The starting design, an antibody Fv of 231 residues, had no well-defined position on its target, a DUF3343 domain-containing protein from Candidatus Faecivivens. All structures and binding effects described here were computed, and none was measured in a laboratory.

Target sequence: MQTLLTVKSITYAQKGQQFLEKYWIHSSVVPTPEMISKRGCSYALLVRGDADRAEKLLEQVGIQVLGKYPYPLRKGTDR

Starting design: VH: QVQLQQPGAELVKPGASVKLSCKASGYTFTDYSINWVKQRPGQGLEWIGNIFPRFVLTNYNEKFKRKATLTVDTSSSTAYMQLSSLTSDDSAVYYCVRVDMDRKTLDYWGQGTLVTVSA VL: DIVMTQAAPSVSVTPGESVSISCRSSKSLLYSNGNNYLYWFLQRPGQSPQLLIYRASTRFSGVPDRFSGSGSGTAFTLRISRVEAEDVGVYYCLQGLVLPFTFGAGTKLELK

Predicted complex (target, then binder):
């Protein structure tokens, strides 16, 4: 199970990844997929496993989670 | 100097609960996790779970999730593990272990508490 | 869960000689930062386990250099040179990459 947690900037994503690693929560910094980015320029953490815990930890250290999406993203038929 | 102090033994009856303590000293308690490990003869070592005192975050081995409850008291630098609904399978030595979250080293172990479940 | 296998339940060695203890994992322990999250512990009779090696090959502080770890991915070895009486005990490997952390069954070192 993988989950995207969107954040304000690449700096927050990088800091978030480093912080989550201390708690054995593995994640990757990825660009926010265009389907969920209105500007196409934000970054996200792709979290393996317990994303609810990841979200709580990030918020406790001041890294705001802007959105939370299952991965892969679901979308309708999109020719 | 880092120490994790555990009581030496607990004798308990089947069906009861026991709360094991692990008193830490010699370091900043909230900067390290406390991990719990079970050892029975013939079964080796099993990781039960851990707790991160700063945020009171717990992780459990699914095998122990309905058996063990991990808590901390940061004012006394003490970690606790409660074992519920005790059976003879719970008779074992239980260790607490400090883990450095940056280096990811399990560097200091308590001396262990021998739990004996006896009718 | 990642299964850790120590194929030899025991090894015997003549004092002063060398021995190797093997450990295998069911999945790679190599993380994207280049580290293998594989640990070696010694438990002497009547004592709690003590850390010998972390990250597959790094000796913990105070551990003699006659203990060395090697390997990567799924296969790891602890080598003990010039074995002494104080080295008697059970050696465990542990993976610390993925929760739940899991131990090997242990390898008992005995003197001939």
């Amino acid at each position: 199970m993988q989950t995207l947690l969107t954040v304000k900037s690449i700096t927050y994503a990088q800091k978030g990844q480093q912080f989550l690693e201390k708690y054995w929560i593995h994640s990757s910094v990825v660009p926010t997929p265009e389907m969920i980015s209105k500007r196409g320029c934000s970054y996200a953490l792709l979290v393996r496993g317990d994303a609810d815990r990841a979200e709580k930890l990030l918020e406790q250290v001041g890294i705001q989670v802007l959105g939370k999406y299952p991965y892969p993203l679901r979308k309708g038929t999109d020719r | 100097q880092v120490q994790l102090q555990q009581p030496g033994a607990e004798l308990v009856k089947p069906g009861a609960s026991v709360k094991l303590s692990c008193k830490a000293s010699g370091y900043t308690f909230t900067d390290y996790s406390i991990n719990w490990v079970k050892q029975r003869p013939g079964q080796g070592l099993e990781w039960i779970g851990n707790i991160f005192p700063r945020f009171v975050l717990t992780n459990y081995n699914e095998k122990f999730k309905r058996k063990a409850t991990l808590t901390v008291d940061t004012s006394s630098s003490t970690a606790y593990m409660q074992l519920s609904s005790l059976t003879s399978d719970d008779s074992a030595v239980y260790y607490c272990v400090r883990v450095d979250m940056d280096r990811k080293t399990l560097d200091y172990w308590g001396q262990g508490t021998l739990v004996t479940v006896s009718a | 869960d990642i299964v850790m296998t120590q194929a030899a339940p025991s090894v015997s060695v003549t004092p002063g000689e060398s021995v190797s203890i093997s450990c295998r994992s069911s999945k790679s322990l190599l993380y994207s930062n280049g580290n293998n999250y594989l640990y070696w512990f010694l438990q002497r009779p009547g004592q709690s386990p003590q850390l010998l090696i972390y990250r597959a090959s790094t000796r913990f502080s105070g551990v003699p250099d006659r203990f060395s770890g090697s390997g990567s991915g799924t296969a790891f070895t602890l080598r003990i040179s010039r074995v002494e009486a104080e080295d008697v005990g059970v050696y465990y490997c542990l993976q610390g990459l993925v929760l739940p952390f899991t131990f090997g069954a242990g390898t008992k070192l005995e003197l001939k």

Binder residues carry the prefix H: for the heavy chain or L: for the light chain, and residues without a prefix belong to the target. Numbering runs sequentially along each chain and follows no antibody scheme. Each mutant was built on the running best, initially the starting design, and compared with it.

Predicted binding after L:N35Y, in CDR-L1, was on par with that of the running best. The mutation replaced a small amide with a large aromatic ring, but the tyrosine found no consistent partner on the target, which may explain the lack of effect. The starting design was retained.

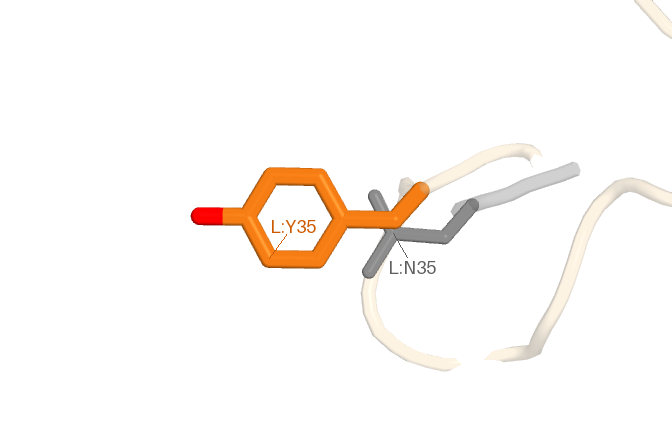
Close-up of L:N35Y, with the old side chain in gray and the new one in orange; target residues, blue elsewhere, are too distant to be drawn. These views use one predicted model apiece and draw its polar contacts as dashes; the text follows the consensus of the predictions, so the two can differ.

H:K104Y, in CDR-H3, was predicted to disfavor complex formation. It exchanged a flexible, positively charged side chain for a neutral aromatic one. The binder had no reliable placement with either residue, so contacts could not explain the decline. The lysine was kept.

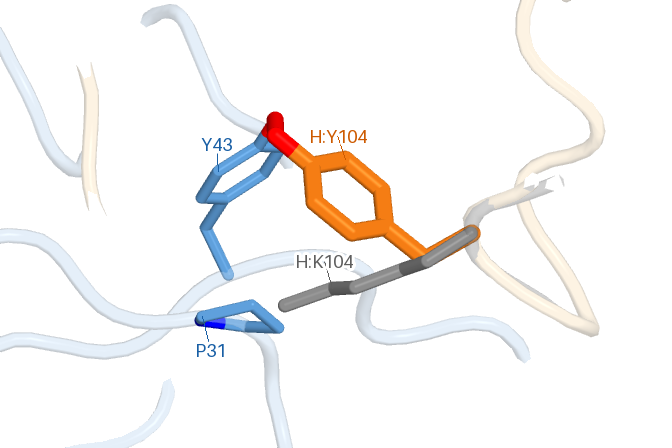
H:K104Y with target P31 and Y43, the earlier binder superimposed on the mutant's pose.

Taken on its own, L:V98E in CDR-L3 appeared to favor binding in the model. The previously unsettled binder now adopted a defined pose, with the glutamate lying at the very edge of contact with target H26 and R48. A carboxylate could complement the arginine's positive charge and would tolerate solvent better than valine, although such light contact gave only weak support to either explanation. The mutant became the running best.

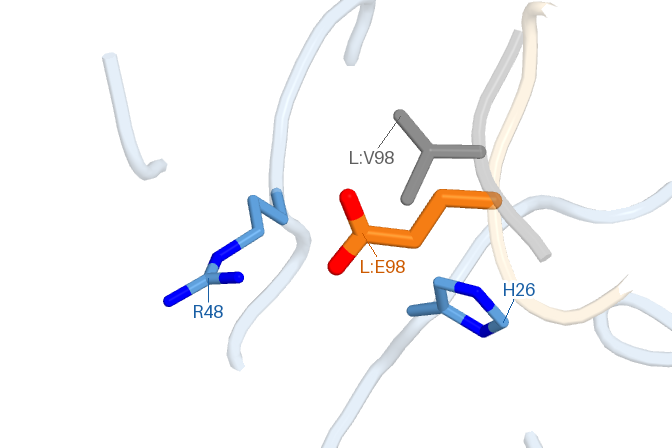
L:V98E with target H26 and R48.

When H:K104Y and L:F101W were made together, predicted binding went down sharply. In the running best, H:K104 donated a hydrogen bond to the backbone of target E21 and lay against W24, a loop residue also contacted by L:F101 of CDR-L3. The mutant had no defined pose. Tyrosine may have been unable to reproduce the lysine's hydrogen bond, and tryptophan may have crowded W24, but the two effects could not be separated. Neither mutation was kept.

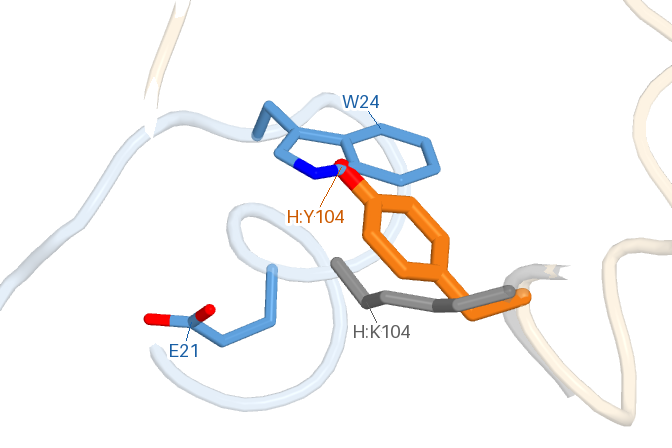
H:K104Y with target E21 and W24, the mutant superimposed on the earlier design's pose.

With H:R54I and H:M101Q engineered in, the binder was predicted to be a much looser partner. H:R54 in CDR-H2 had only grazed target Y23, while H:M101 in CDR-H3 had rested against the helical residue K22. After mutation, the binder could not be placed reliably. Methionine suits the hydrocarbon stem of a lysine, and a polar glutamine might suit it less, though the loss of the arginine could also have mattered. The pair was dropped.

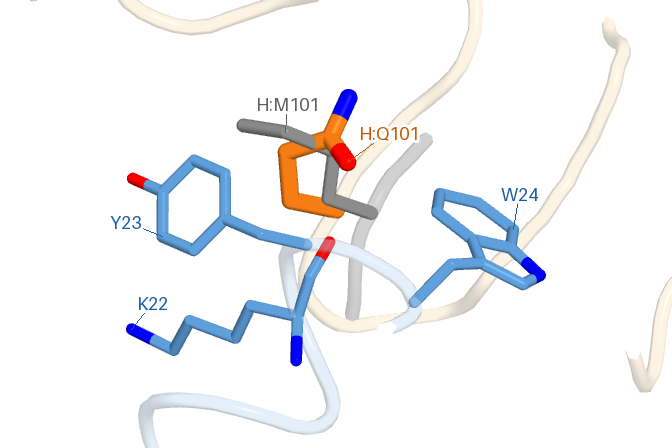
H:M101Q with target K22, Y23 and W24.

The mutant carrying H:F52W and L:Y31R was computed to engage the target far less strongly than the running best did. H:F52 in CDR-H2 had packed against target Y23, and L:Y31 in CDR-L1 had hydrogen-bonded to E21 while lying against E21 and H26. No dependable pose survived the replacement of both rings. The bulk of tryptophan or the switch to a flexible, charged arginine could have been responsible, and both mutations were discarded.

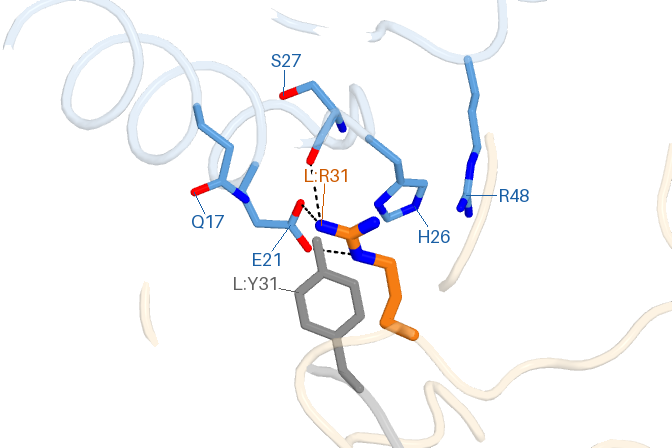
L:Y31R with target Q17, E21, H26, S27 and R48.

Predicted binding after H:F52W and L:F101I was far worse than that of the running best. The two phenylalanines had met the adjacent target aromatics Y23 and W24, respectively, and the mutant lacked a settled orientation. Because both replacements were still hydrophobic, the result suggested that shape mattered at one or both positions. The running best was unchanged.

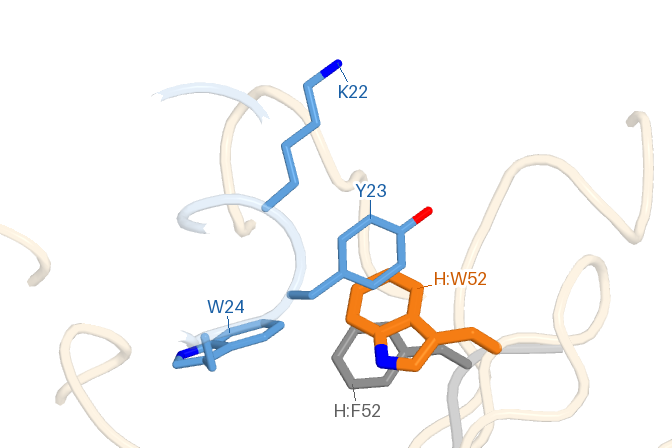
H:F52W with target K22, Y23 and W24.

H:V99A combined with L:E98T likely disfavored complex formation, according to the prediction. H:V99 in CDR-H3 had contacted target W24, and L:E98 had brushed H26 and R48. The mutant's placement was uncertain. Alanine may have left a gap beside the tryptophan, while threonine removed the charge whose introduction had first produced a defined pose. Either could account for the decline, and neither was carried forward.

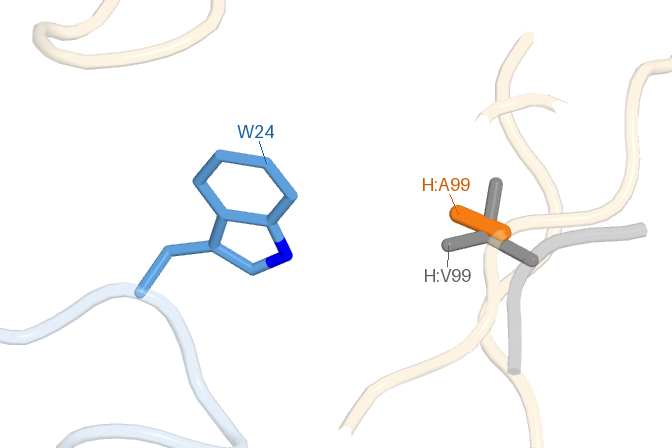
H:V99A with target W24.

Taken together, L:S32G and L:L99I appeared to disfavor modelled binding. L:S32 in CDR-L1 had made no persistent target contact, whereas L:L99 in CDR-L3 was among the side chains surrounding target W24. The mutant had no reliable pose. Isoleucine branches closer to the backbone than leucine and may have fitted the ring less well, or glycine may have loosened CDR-L1. Both were set aside.

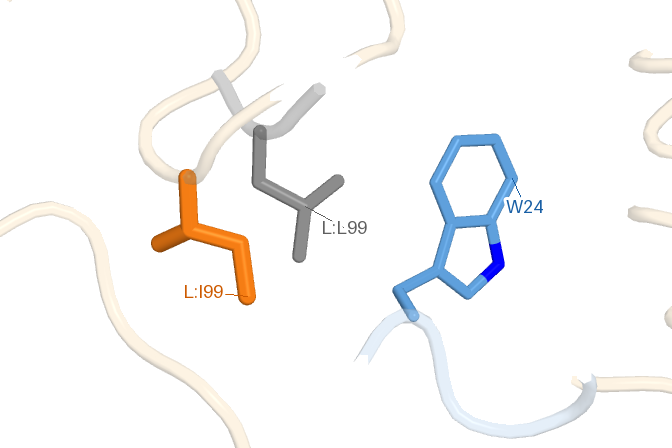
L:L99I with target W24.

When H:K104Q was paired with L:F101W, expected binding fell steeply. The original residues had both contacted target W24, with the lysine also bonded to the E21 backbone, and no clear arrangement replaced theirs. Glutamine can donate a hydrogen bond but is shorter than lysine and uncharged. L:F101W had now appeared in two large losses, each time alongside a mutation of H:K104, so its own contribution remained unknown. The pair was not retained.

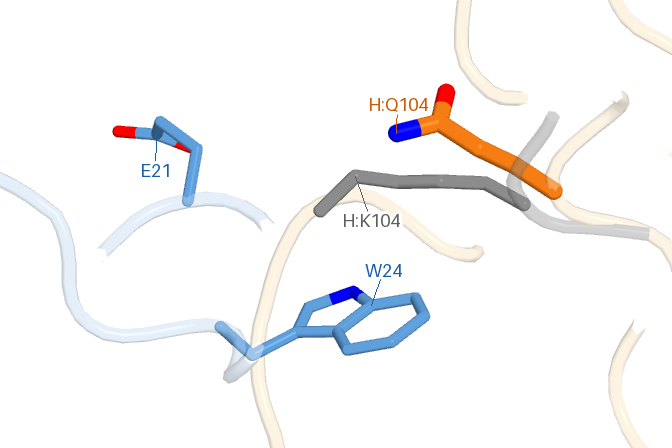
H:K104Q with target E21 and W24, the mutant superimposed on the earlier design's pose.

Engineering in L:Y31L alone gave what was predicted to be a far looser partner. Leucine lacked both the hydroxyl that could bond to target E21 and the flat ring that had lain against E21 and H26, and the binder lost its defined position. The pose of this running best therefore seemed to depend on the tyrosine, which was kept.

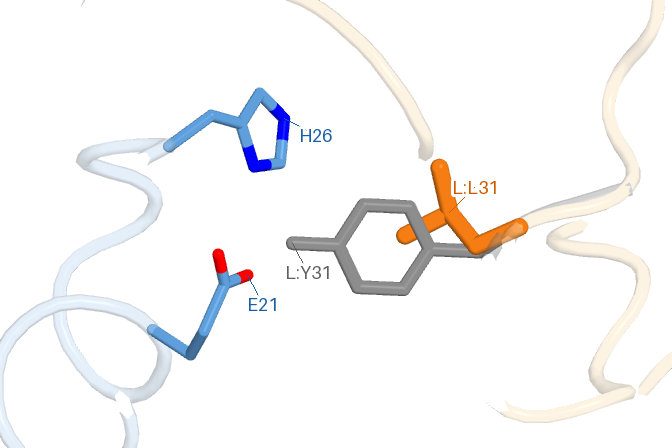
L:Y31L with target E21 and H26, the mutant superimposed on the earlier design's pose.

The mutant carrying H:P53V and L:P100S was predicted to engage the target far more strongly than the running best did. Neither position made a lasting target contact before or after mutation, but H:M101 gained packing against target Y23. The prolines had stood beside contact residues, H:P53 next to H:F52 in CDR-H2 and L:P100 between L:L99 and L:F101 in CDR-L3. Proline restricts the backbone, so replacing one or both may have let the loops settle more closely on the target. The mutations were not tested separately, and both entered the running best.

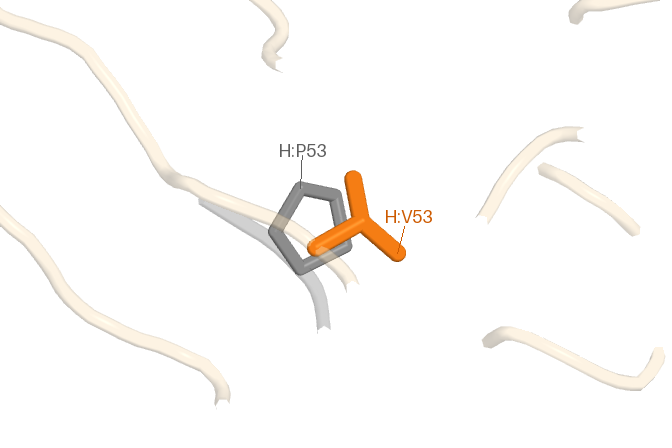
H:P53V, with no target residue near enough to be drawn.

Computed binding after H:F52L and H:R54S was far worse than that of the new running best. H:F52 had by then been contacting both target Y23 and W24, while H:R54 still only skimmed Y23. The mutant could not be positioned with confidence. Loss of the phenyl ring seemed the likelier cause, given its more substantial contacts, but a role for the arginine was not excluded. Neither mutation was adopted.

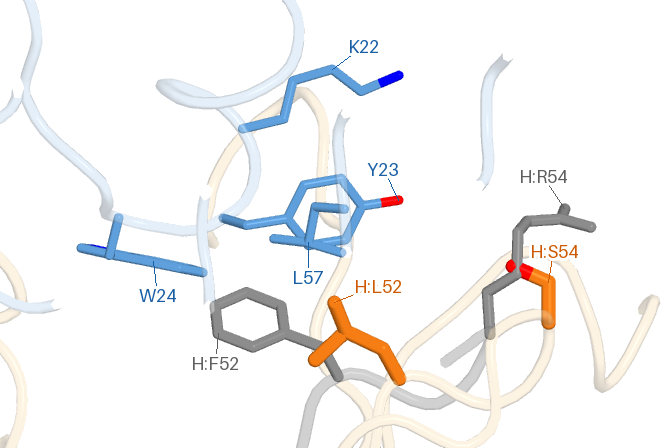
H:F52L and H:R54S with target K22, Y23, W24 and L57.

L:Y31L together with L:L99F was predicted to favor complex formation. L:Y31 had hydrogen-bonded to and packed against target E21 and H26, and the leucine preserved only the packing on H26. L:F99 maintained the contact with W24, now with an aromatic ring that may have matched the indole better. The contrast with L:Y31L alone showed that its effect depended on context. The phenylalanine might have compensated for the lost bonds, or the intervening proline replacements might have made the tyrosine dispensable. Both mutations were carried forward.

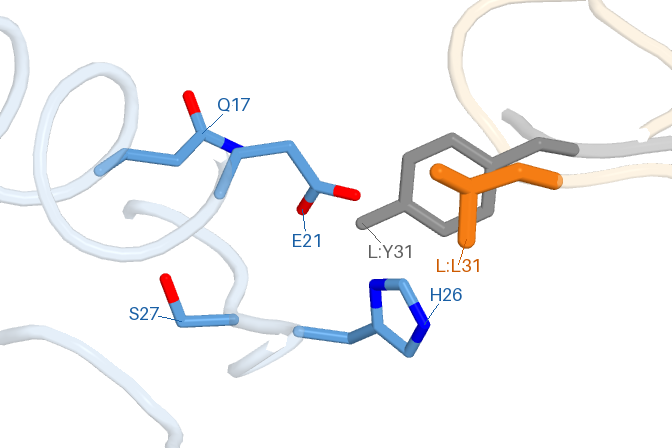
L:Y31L with target Q17, E21, H26 and S27.

Taken on its own, H:F52Y appeared to disfavor predicted binding strongly. The tyrosine still packed against target Y23 and added a hydrogen bond to its backbone, but the phenylalanine's contact with W24 was lost. Accommodating the hydroxyl probably shifted the ring or carried a desolvation cost that the new bond did not repay. The phenylalanine was retained.

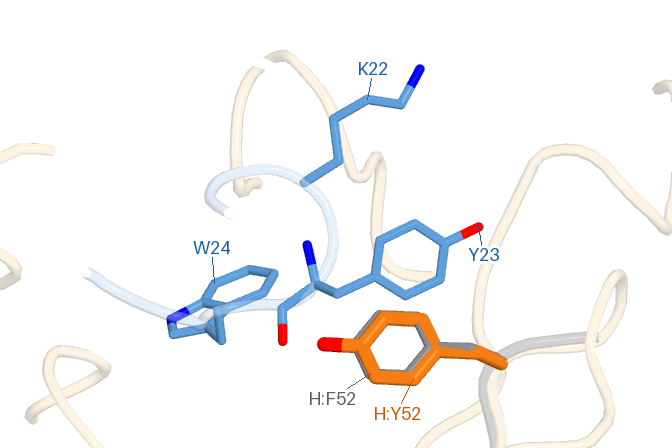
H:F52Y with target K22, Y23 and W24.

The best design overall carried H:P53V, L:Y31L, L:V98E, L:L99F and L:P100S. It was predicted to bind far better than the starting design, and its interface was modelled with confidence.

Final design: VH: QVQLQQPGAELVKPGASVKLSCKASGYTFTDYSINWVKQRPGQGLEWIGNIFVRFVLTNYNEKFKRKATLTVDTSSSTAYMQLSSLTSDDSAVYYCVRVDMDRKTLDYWGQGTLVTVSA VL: DIVMTQAAPSVSVTPGESVSISCRSSKSLLLSNGNNYLYWFLQRPGQSPQLLIYRASTRFSGVPDRFSGSGSGTAFTLRISRVEAEDVGVYYCLQGLEFSFTFGAGTKLELK

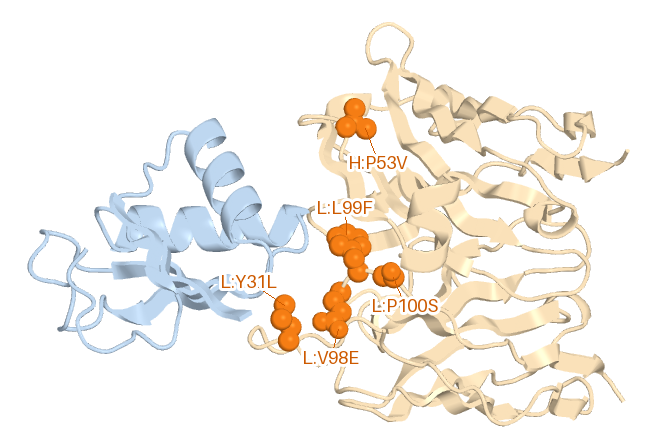
The whole final complex, with the target in pale blue, the binder in pale orange and the side chains that differ from the start as orange spheres.

The predictions favored a binder that enclosed target Y23 and W24 in closely fitting, largely nonpolar side chains. W24 was met by phenylalanines at H:52, L:99 and L:101, by H:V99 and by H:K104, with a hydrogen bond from the backbone of L:G96. Y23 was covered by H:F52, H:F55, H:L57 and H:M101, and H:F55 extended this patch to the helical target residues F19, L57 and Q60.

Around that core, the favored design offered complementary charges and hydrogen bonds. H:K104 formed a salt bridge with target E21 and bonded to its backbone, H:D102 paired with K22, and H:N59 and the H:T58 backbone bonded to R53. Target H26 was held by L:L31 and the L:L97 backbone. The predictions also favored glutamate at L:98 and the joint replacement of the prolines at H:53 and L:100.

They argued against tyrosine at H:52, and against leucine at L:31 without the accompanying changes. Every mutant that altered H:F52, H:R54, H:V99, H:M101, H:K104 or L:F101 was predicted to bind less well. Most of that evidence came from paired mutations, but it favored preserving these residues, particularly the size and shape of those around Y23 and W24.